Interviewer: The target is an OmpA family protein from Catalinimonas alkaloidigena, possibly a single domain of it: MGIFQFVLMVSLWFSGGKQGEAKVPTNRSDAMPIVEFQYGTTDLTEAGEQTLGQLGNYLRDSLDPAHFRFVLYSEISEKELKQDQFLDYKRCKVVIDALKKTGVESDLFMMRDSYVNNSIKASGVMYYVMGE

The starting binder is a nanobody, numbered sequentially along its chain: QVQLVESGGGLVQAGGSLRLSCAASGFTLDGYLGAWYRQAPGKEREWVAAIDADDYFRRYADSVKGRFTISRDNAKNTVYLQMNSLKPEDTAVYYCNVQGTSDSSGNNQYWGQGTQVTVSA

Here is the predicted structure of the unmutated complex.
Amino acid sequence: MGIFQFVLMVSLWFSGGKQGEAKVPTNRSDAMPIVEFQYGTTDLTEAGEQTLGQLGNYLRDSLDPAHFRFVLYSEISEKELKQDQFLDYKRCKVVIDALKKTGVESDLFMMRDSYVNNSIKASGVMYYVMGE
Amino acid sequence: QVQLVESGGGLVQAGGSLRLSCAASGFTLDGYLGAWYRQAPGKEREWVAAIDADDYFRRYADSVKGRFTISRDNAKNTVYLQMNSLKPEDTAVYYCNVQGTSDSSGNNQYWGQGTQVTVSA
């Protein structure tokens, strides 16, 4: 379920060929994957850990850094950033480090500016695939 | 044993340039976010720039965007701040800061002693 749904979501972001659509989503969909963190922390939720495991499997097997980048950014509240102005970066780093430990190549990753959203129900690291 | 040492500060005319260095000893900067802060007389310390541990991302305060460039050289265990088009309002003591961002570096945070930058009109 998750691997097929994840592959479909990644393919949609990449296959569009539209850098803007793949780079910064303006709205979350219920089907859009997120690596979920506990509010205000660098601790993953159980759901976040599960998503991260599925990502590692997909990224090792499916993406070549010569042609693709795996782009990460945080969706995060102003309140969280006020407590730690680098929380958004630290969360992306947690995700990247975990993926590197599974064998994903370091050249695959890019970070982008966070999306600040005070109405979010779950904060964490969003991601998409960007082609050449 | 663990320390950060800033260097490269000094007196410069407005419009000039300086390059600050922050050398770490007693630990490696691998896994650390690097940052520069500054404090002008009578003001609170303010953040200036940051660079992630692997240089995936650089971030700047609005007041210095386009004029300052943060960089790092992990082989030299050093973080840099290139300051161009300096203005008198850039006059401050500049502090290097590094923060752990991995499981092994945890919540470690280190500060340098600071280096004075003075920009004359």

Where do they meet?

Designer: Mostly along a helical stretch of the target carrying Asp88, Tyr89, Lys90, Lys93 and Lys100, flanked by Phe86 in a loop and Phe109 and Met111 in a strand. The binder's CDR2 supplies much of the contact. All structures and outcomes here come from computation, and real binding may differ.

Interviewer: What does F57R in CDR2 do?

Designer: Predicted binding is much weaker. The binder's Phe57 rests against the target's Met111, and a charged arginine is probably a poor partner for that greasy side chain. The model cannot place this candidate reliably, so the starting design remains the parent sequence.

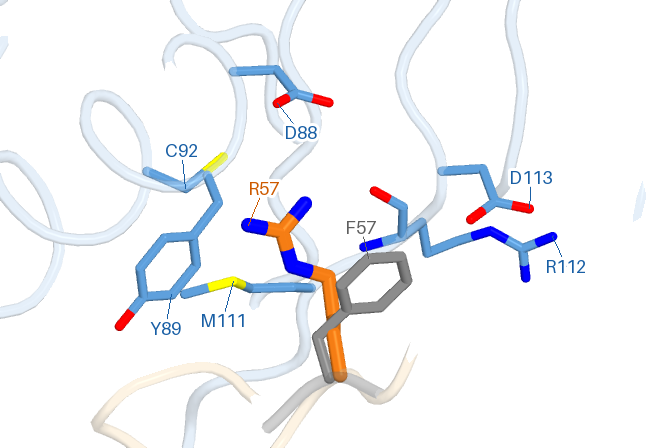
F57R laid onto the earlier pose near the target's Tyr89 and Met111, with the old side chain gray, the new one orange and target residues blue. Here and below, any dashes link polar atoms that lie close in one sampled model; the text counts only contacts that most of the models share.

Interviewer: And D52E in CDR2 with Q99N in CDR3?

Designer: Computed binding goes down sharply. In the parent, Asp52 lies against the target's Tyr89, while Gln99 touches Phe86 and hydrogen-bonds to Lys90. Both mutations keep the chemistry but alter the length, so reach may matter. With the pose uncertain, neither can be singled out.

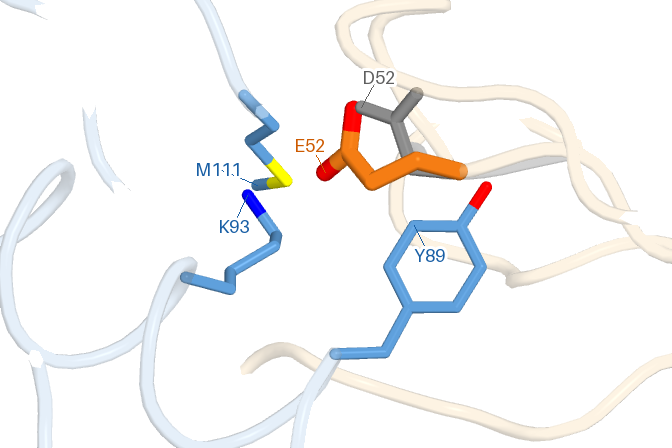
D52E beside the target's Tyr89, Lys93 and Met111.

Interviewer: How about L33Y in CDR1 with Y56S in CDR2?

Designer: That candidate is far less likely to bind, by the model, which finds no dependable pose. The binder's Leu33 fits against the target's Phe86 and Tyr89. Its Tyr56 covers Ile96, Phe109 and Met111, and hydrogen-bonds to Lys100 and the Ser106 backbone. Serine is probably too small to cover that patch, and tyrosine at 33 may be too bulky.

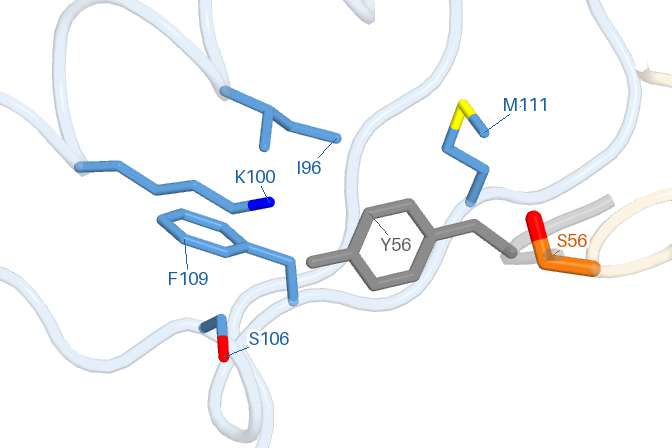
Y56S with the target's Ile96, Lys100, Ser106, Phe109 and Met111.

Interviewer: What about S102Y and S104G, both in CDR3?

Designer: Predicted binding is stronger, and this becomes the parent sequence. Ser102 only grazes the target's Asp97, whereas Tyr102 hydrogen-bonds to it and lies across Lys93, Val94 and Asp97. The binder's Ala53 also gains contact with Lys93. Position 104 stays clear of the target, so the ring's added surface is the likelier explanation, though the mutations are not separated.

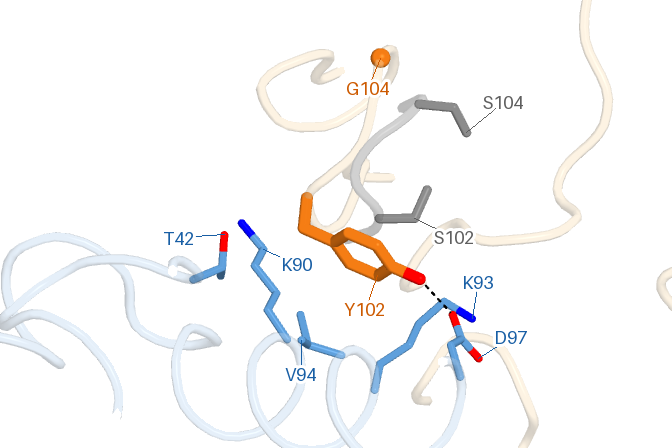
S102Y and S104G near the target's Lys93, Val94 and Asp97, with the old binder laid onto the new pose.

Interviewer: Suppose CDR2 takes A50F and D52Y.

Designer: The pair is predicted to be very harmful. The parent's Ala50 touches the target's Phe86, and its Asp52 touches Tyr89 and Met111. Large rings may overcrowd these spots, but the candidate's placement is too doubtful to show it.

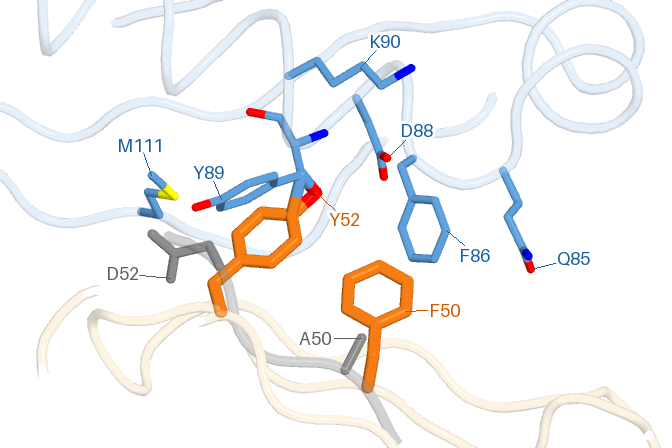
A50F and D52Y near the target's Phe86, Tyr89 and Met111.

Interviewer: And A53F, in the same loop?

Designer: Computed binding goes up, so it is carried forward. Ala53 touches the target's Lys93, yet Phe53 makes no lasting contact. Instead the binder's Asp52 gains a salt bridge to Lys93 and a hydrogen bond to Tyr89, and Tyr56 reaches Lys93. Meanwhile Gln99 leaves Phe86 and Tyr102 leaves Lys93. The benefit seems indirect, perhaps through the way CDR2 sits.

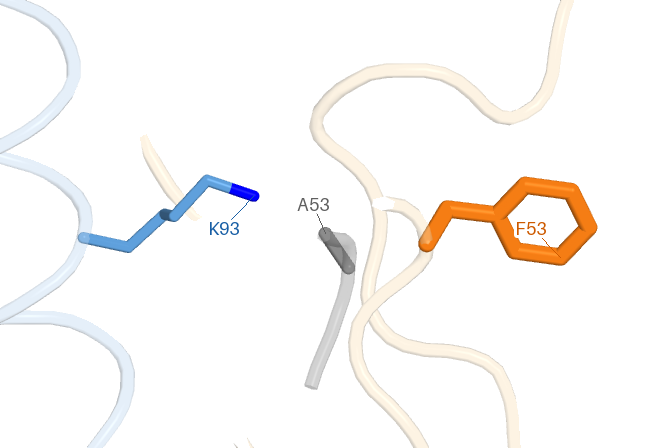
A53F near the target's Lys93.

Interviewer: What happens with D52W and Y102Q?

Designer: Predicted binding is far weaker. Trp52 touches the target's Tyr89, Lys93 and Met111, but the aspartate's salt bridge and hydrogen bond are gone. Gln102 loses the tyrosine's contact with Val94, and the binder settles differently. Added bulk apparently fails to make up for these losses.

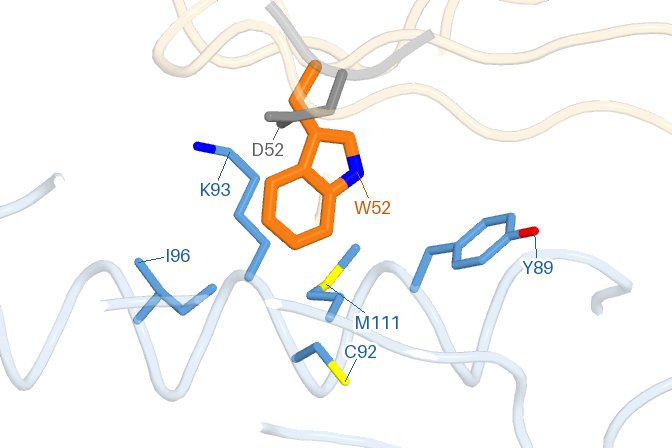
D52W among the target's Tyr89, Lys93, Ile96 and Met111.

Interviewer: How do D30P in CDR1 and F57W fare?

Designer: The candidate is more likely to bind, by the model, and becomes the parent sequence. Trp57 meets the same target residues as Phe57 now does, Phe86, Tyr89 and Met111, perhaps covering them more fully. The binder's Gln99 regains Phe86, and Asp52 presses against Lys93 as Tyr56 leaves it. Position 30 stays off the target, though proline could stiffen the loop, so either mutation may contribute.

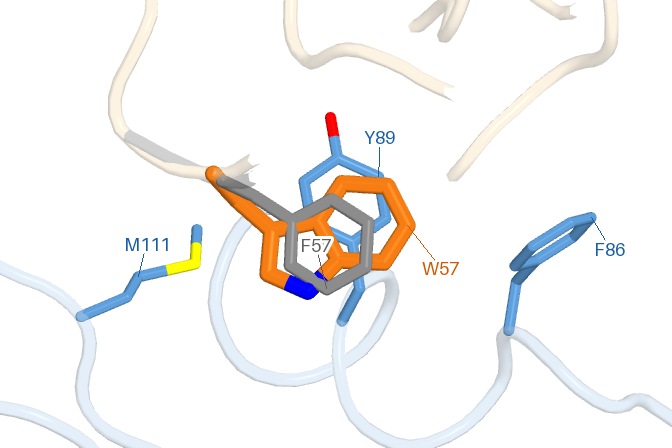
F57W with the target's Phe86, Tyr89 and Met111.

Interviewer: What about A50M on its own?

Designer: It is predicted to be strongly harmful. Met50 keeps the alanine's contact with the target's Phe86 and adds Tyr89, but the binder moves, and its Asp54 loses a salt bridge to Lys100. New contacts, including one from the binder's Asp55 to Lys93, do not compensate. I infer that position 50 has little spare room, which also fits the phenylalanine candidate.

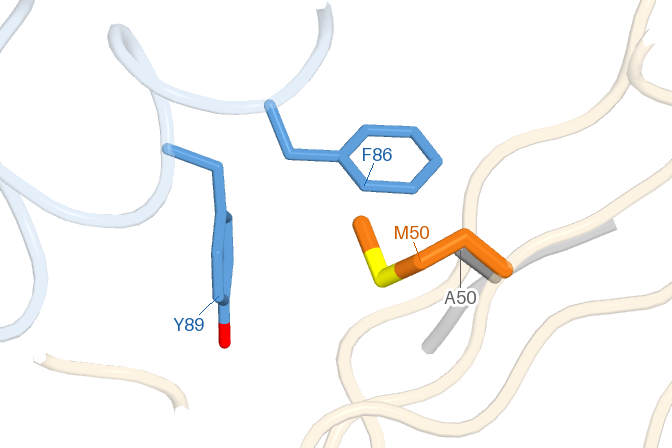
A50M beside the target's Phe86 and Tyr89.

Interviewer: And Y56F with R59K, both in CDR2?

Designer: Computed binding goes down steeply. Without the hydroxyl, Phe56 loses the hydrogen bond to the target's Ser106 backbone, leaves Ile96 and Phe109, and only brushes Met111. Arg59 bonds to the Gln85 backbone and forms a salt bridge with Asp88, but Lys59 hardly reaches either. Both mutations look conservative, yet each may remove a group that anchors the loop.

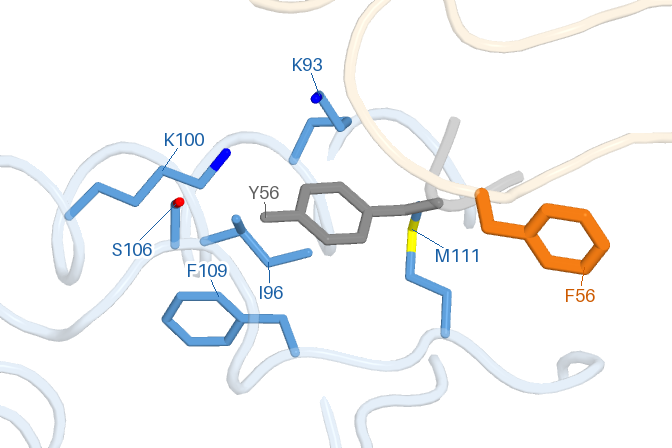
Y56F near the target's Ile96, Ser106, Phe109 and Met111.

Interviewer: What does W57L do?

Designer: Predicted binding is weaker. Leu57 keeps the target's Tyr89 but loses Phe86 and Met111, and the neighboring Tyr56 loses its bond to Ser106. Leucine is hydrophobic but seems too small to span the patch that tryptophan covers.

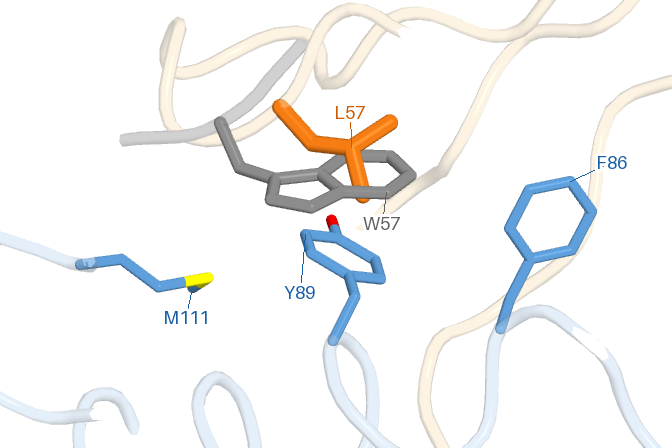
W57L with the target's Phe86, Tyr89 and Met111.

Interviewer: How about P30F with W57F?

Designer: This candidate is less likely to bind, by the model. Position 30 still makes no target contact. Phe57 holds the target's Phe86 and Tyr89 but misses Met111, and the binder's Gln99 slips off Phe86. That fits a preference for the larger ring, although phenylalanine reaches Met111 in earlier designs, and losing the proline could matter too.

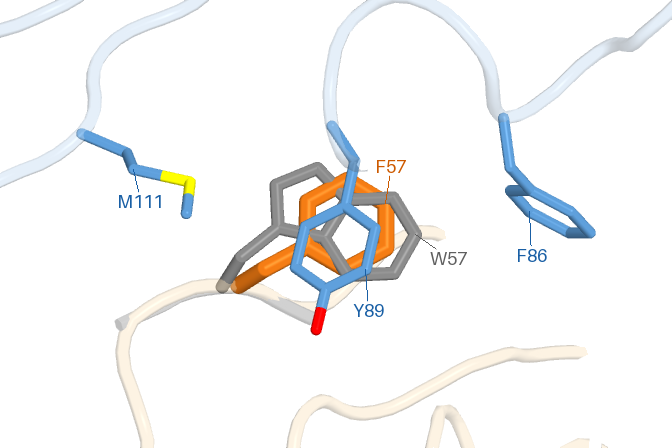
W57F beside the target's Phe86, Tyr89 and Met111.

Interviewer: And L33N with Y102I?

Designer: Together they are predicted to be very harmful, and the pose becomes unreliable. Polar asparagine replaces a leucine lying against the target's Phe86 and Tyr89, while isoleucine replaces the ring lying against Val94 and Asp97. Either could cost useful nonpolar contact.

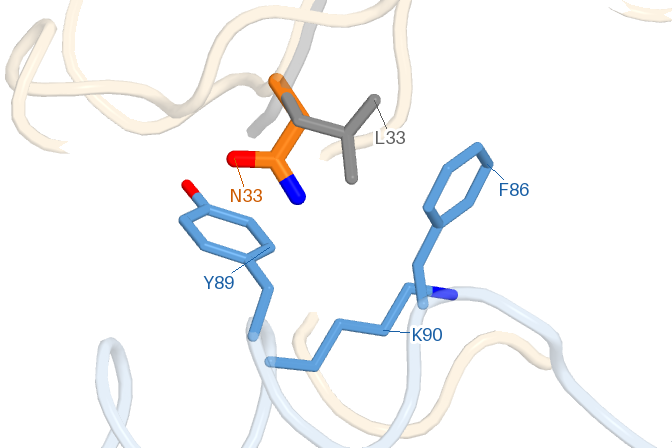
L33N laid onto the earlier pose, near the target's Phe86, Tyr89 and Lys90.

Interviewer: What comes of D52A with R59M?

Designer: Computed binding goes down a long way. Ala52 still touches the target's Tyr89 but has neither the hydrogen bond to it nor the salt bridge to Lys93. Met59 gives up Gln85 and Asp88. The binder repositions, and although its Asp55 takes over the bonds to Tyr89 and Lys93, Tyr56 loses Ile96 and Ser106. The original charges probably help hold CDR2 in register.

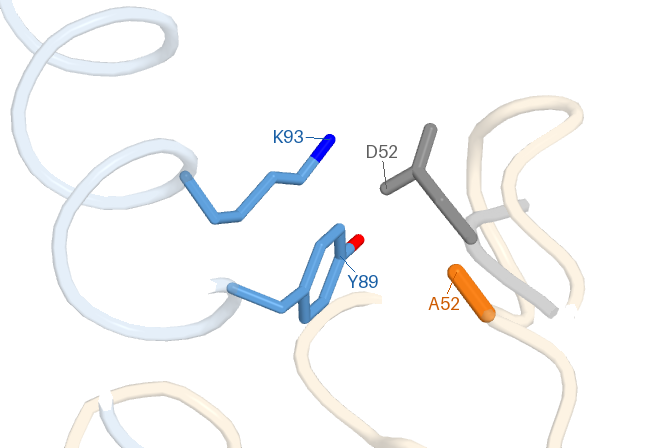
D52A near the target's Tyr89 and Lys93.

Interviewer: And D52T with Y102S?

Designer: Predicted binding is much weaker. Thr52 stays against the target's Tyr89 but loses its hydrogen bond there and the salt bridge to Lys93. Ser102 leaves Val94 and only skims Lys93 and Asp97, and the binder's Asp54 parts from Lys100. Both the missing charge and the missing ring may count.

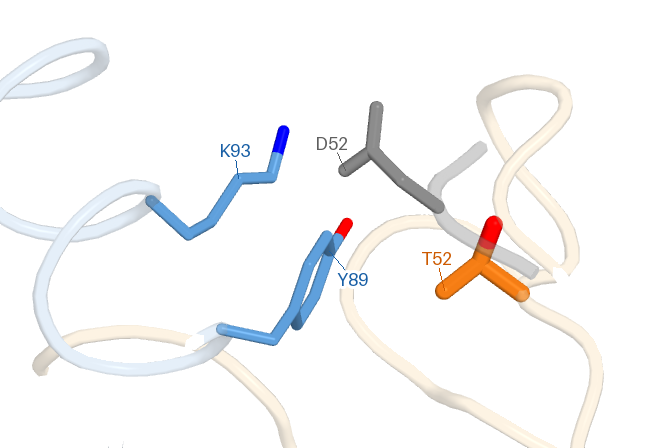
D52T beside the target's Tyr89 and Lys93.

Interviewer: Which design comes out best overall?

Designer: The one carrying D30P, A53F, F57W, S102Y and S104G. Its predicted binding is far stronger than at the start, and the model is confident of its interface. Its sequence is: QVQLVESGGGLVQAGGSLRLSCAASGFTLPGYLGAWYRQAPGKEREWVAAIDFDDYWRRYADSVKGRFTISRDNAKNTVYLQMNSLKPEDTAVYYCNVQGTYDGSGNNQYWGQGTQVTVSA

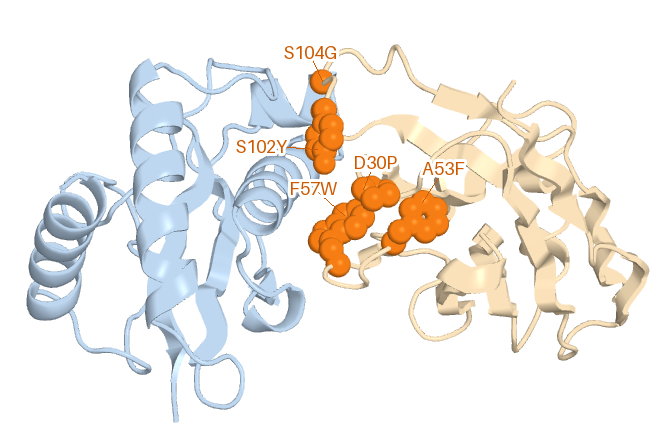
The final complex, with the target pale blue, the binder pale orange and the side chains that differ from the start as orange spheres.

Interviewer: So what does this target want from a binder?

Designer: The predictions favor nonpolar cover for the target's Phe86, Tyr89 and Met111, with leucine at binder position 33, a small alanine at 50 and a broad tryptophan at 57. They favor tyrosine at 56, whose ring covers Ile96, Phe109 and Met111 while it bonds to Ser106, and tyrosine at 102 against Val94 and Asp97. Phenylalanine at 53 appears to help indirectly.

Around these, the favored design matches the target's polar groups: Asp52 with Lys93 and Tyr89, Asp54 with Lys93 and Lys100, Arg59 with Asp88 and Gln85, and Gln99 with Lys90.

The predictions argue against bulk at 50, and against arginine or a smaller side chain at 57. They also disfavor replacing Leu33, Asp52, Tyr56, Arg59 or Tyr102, though those replacements all come paired with another mutation, so their individual costs are uncertain.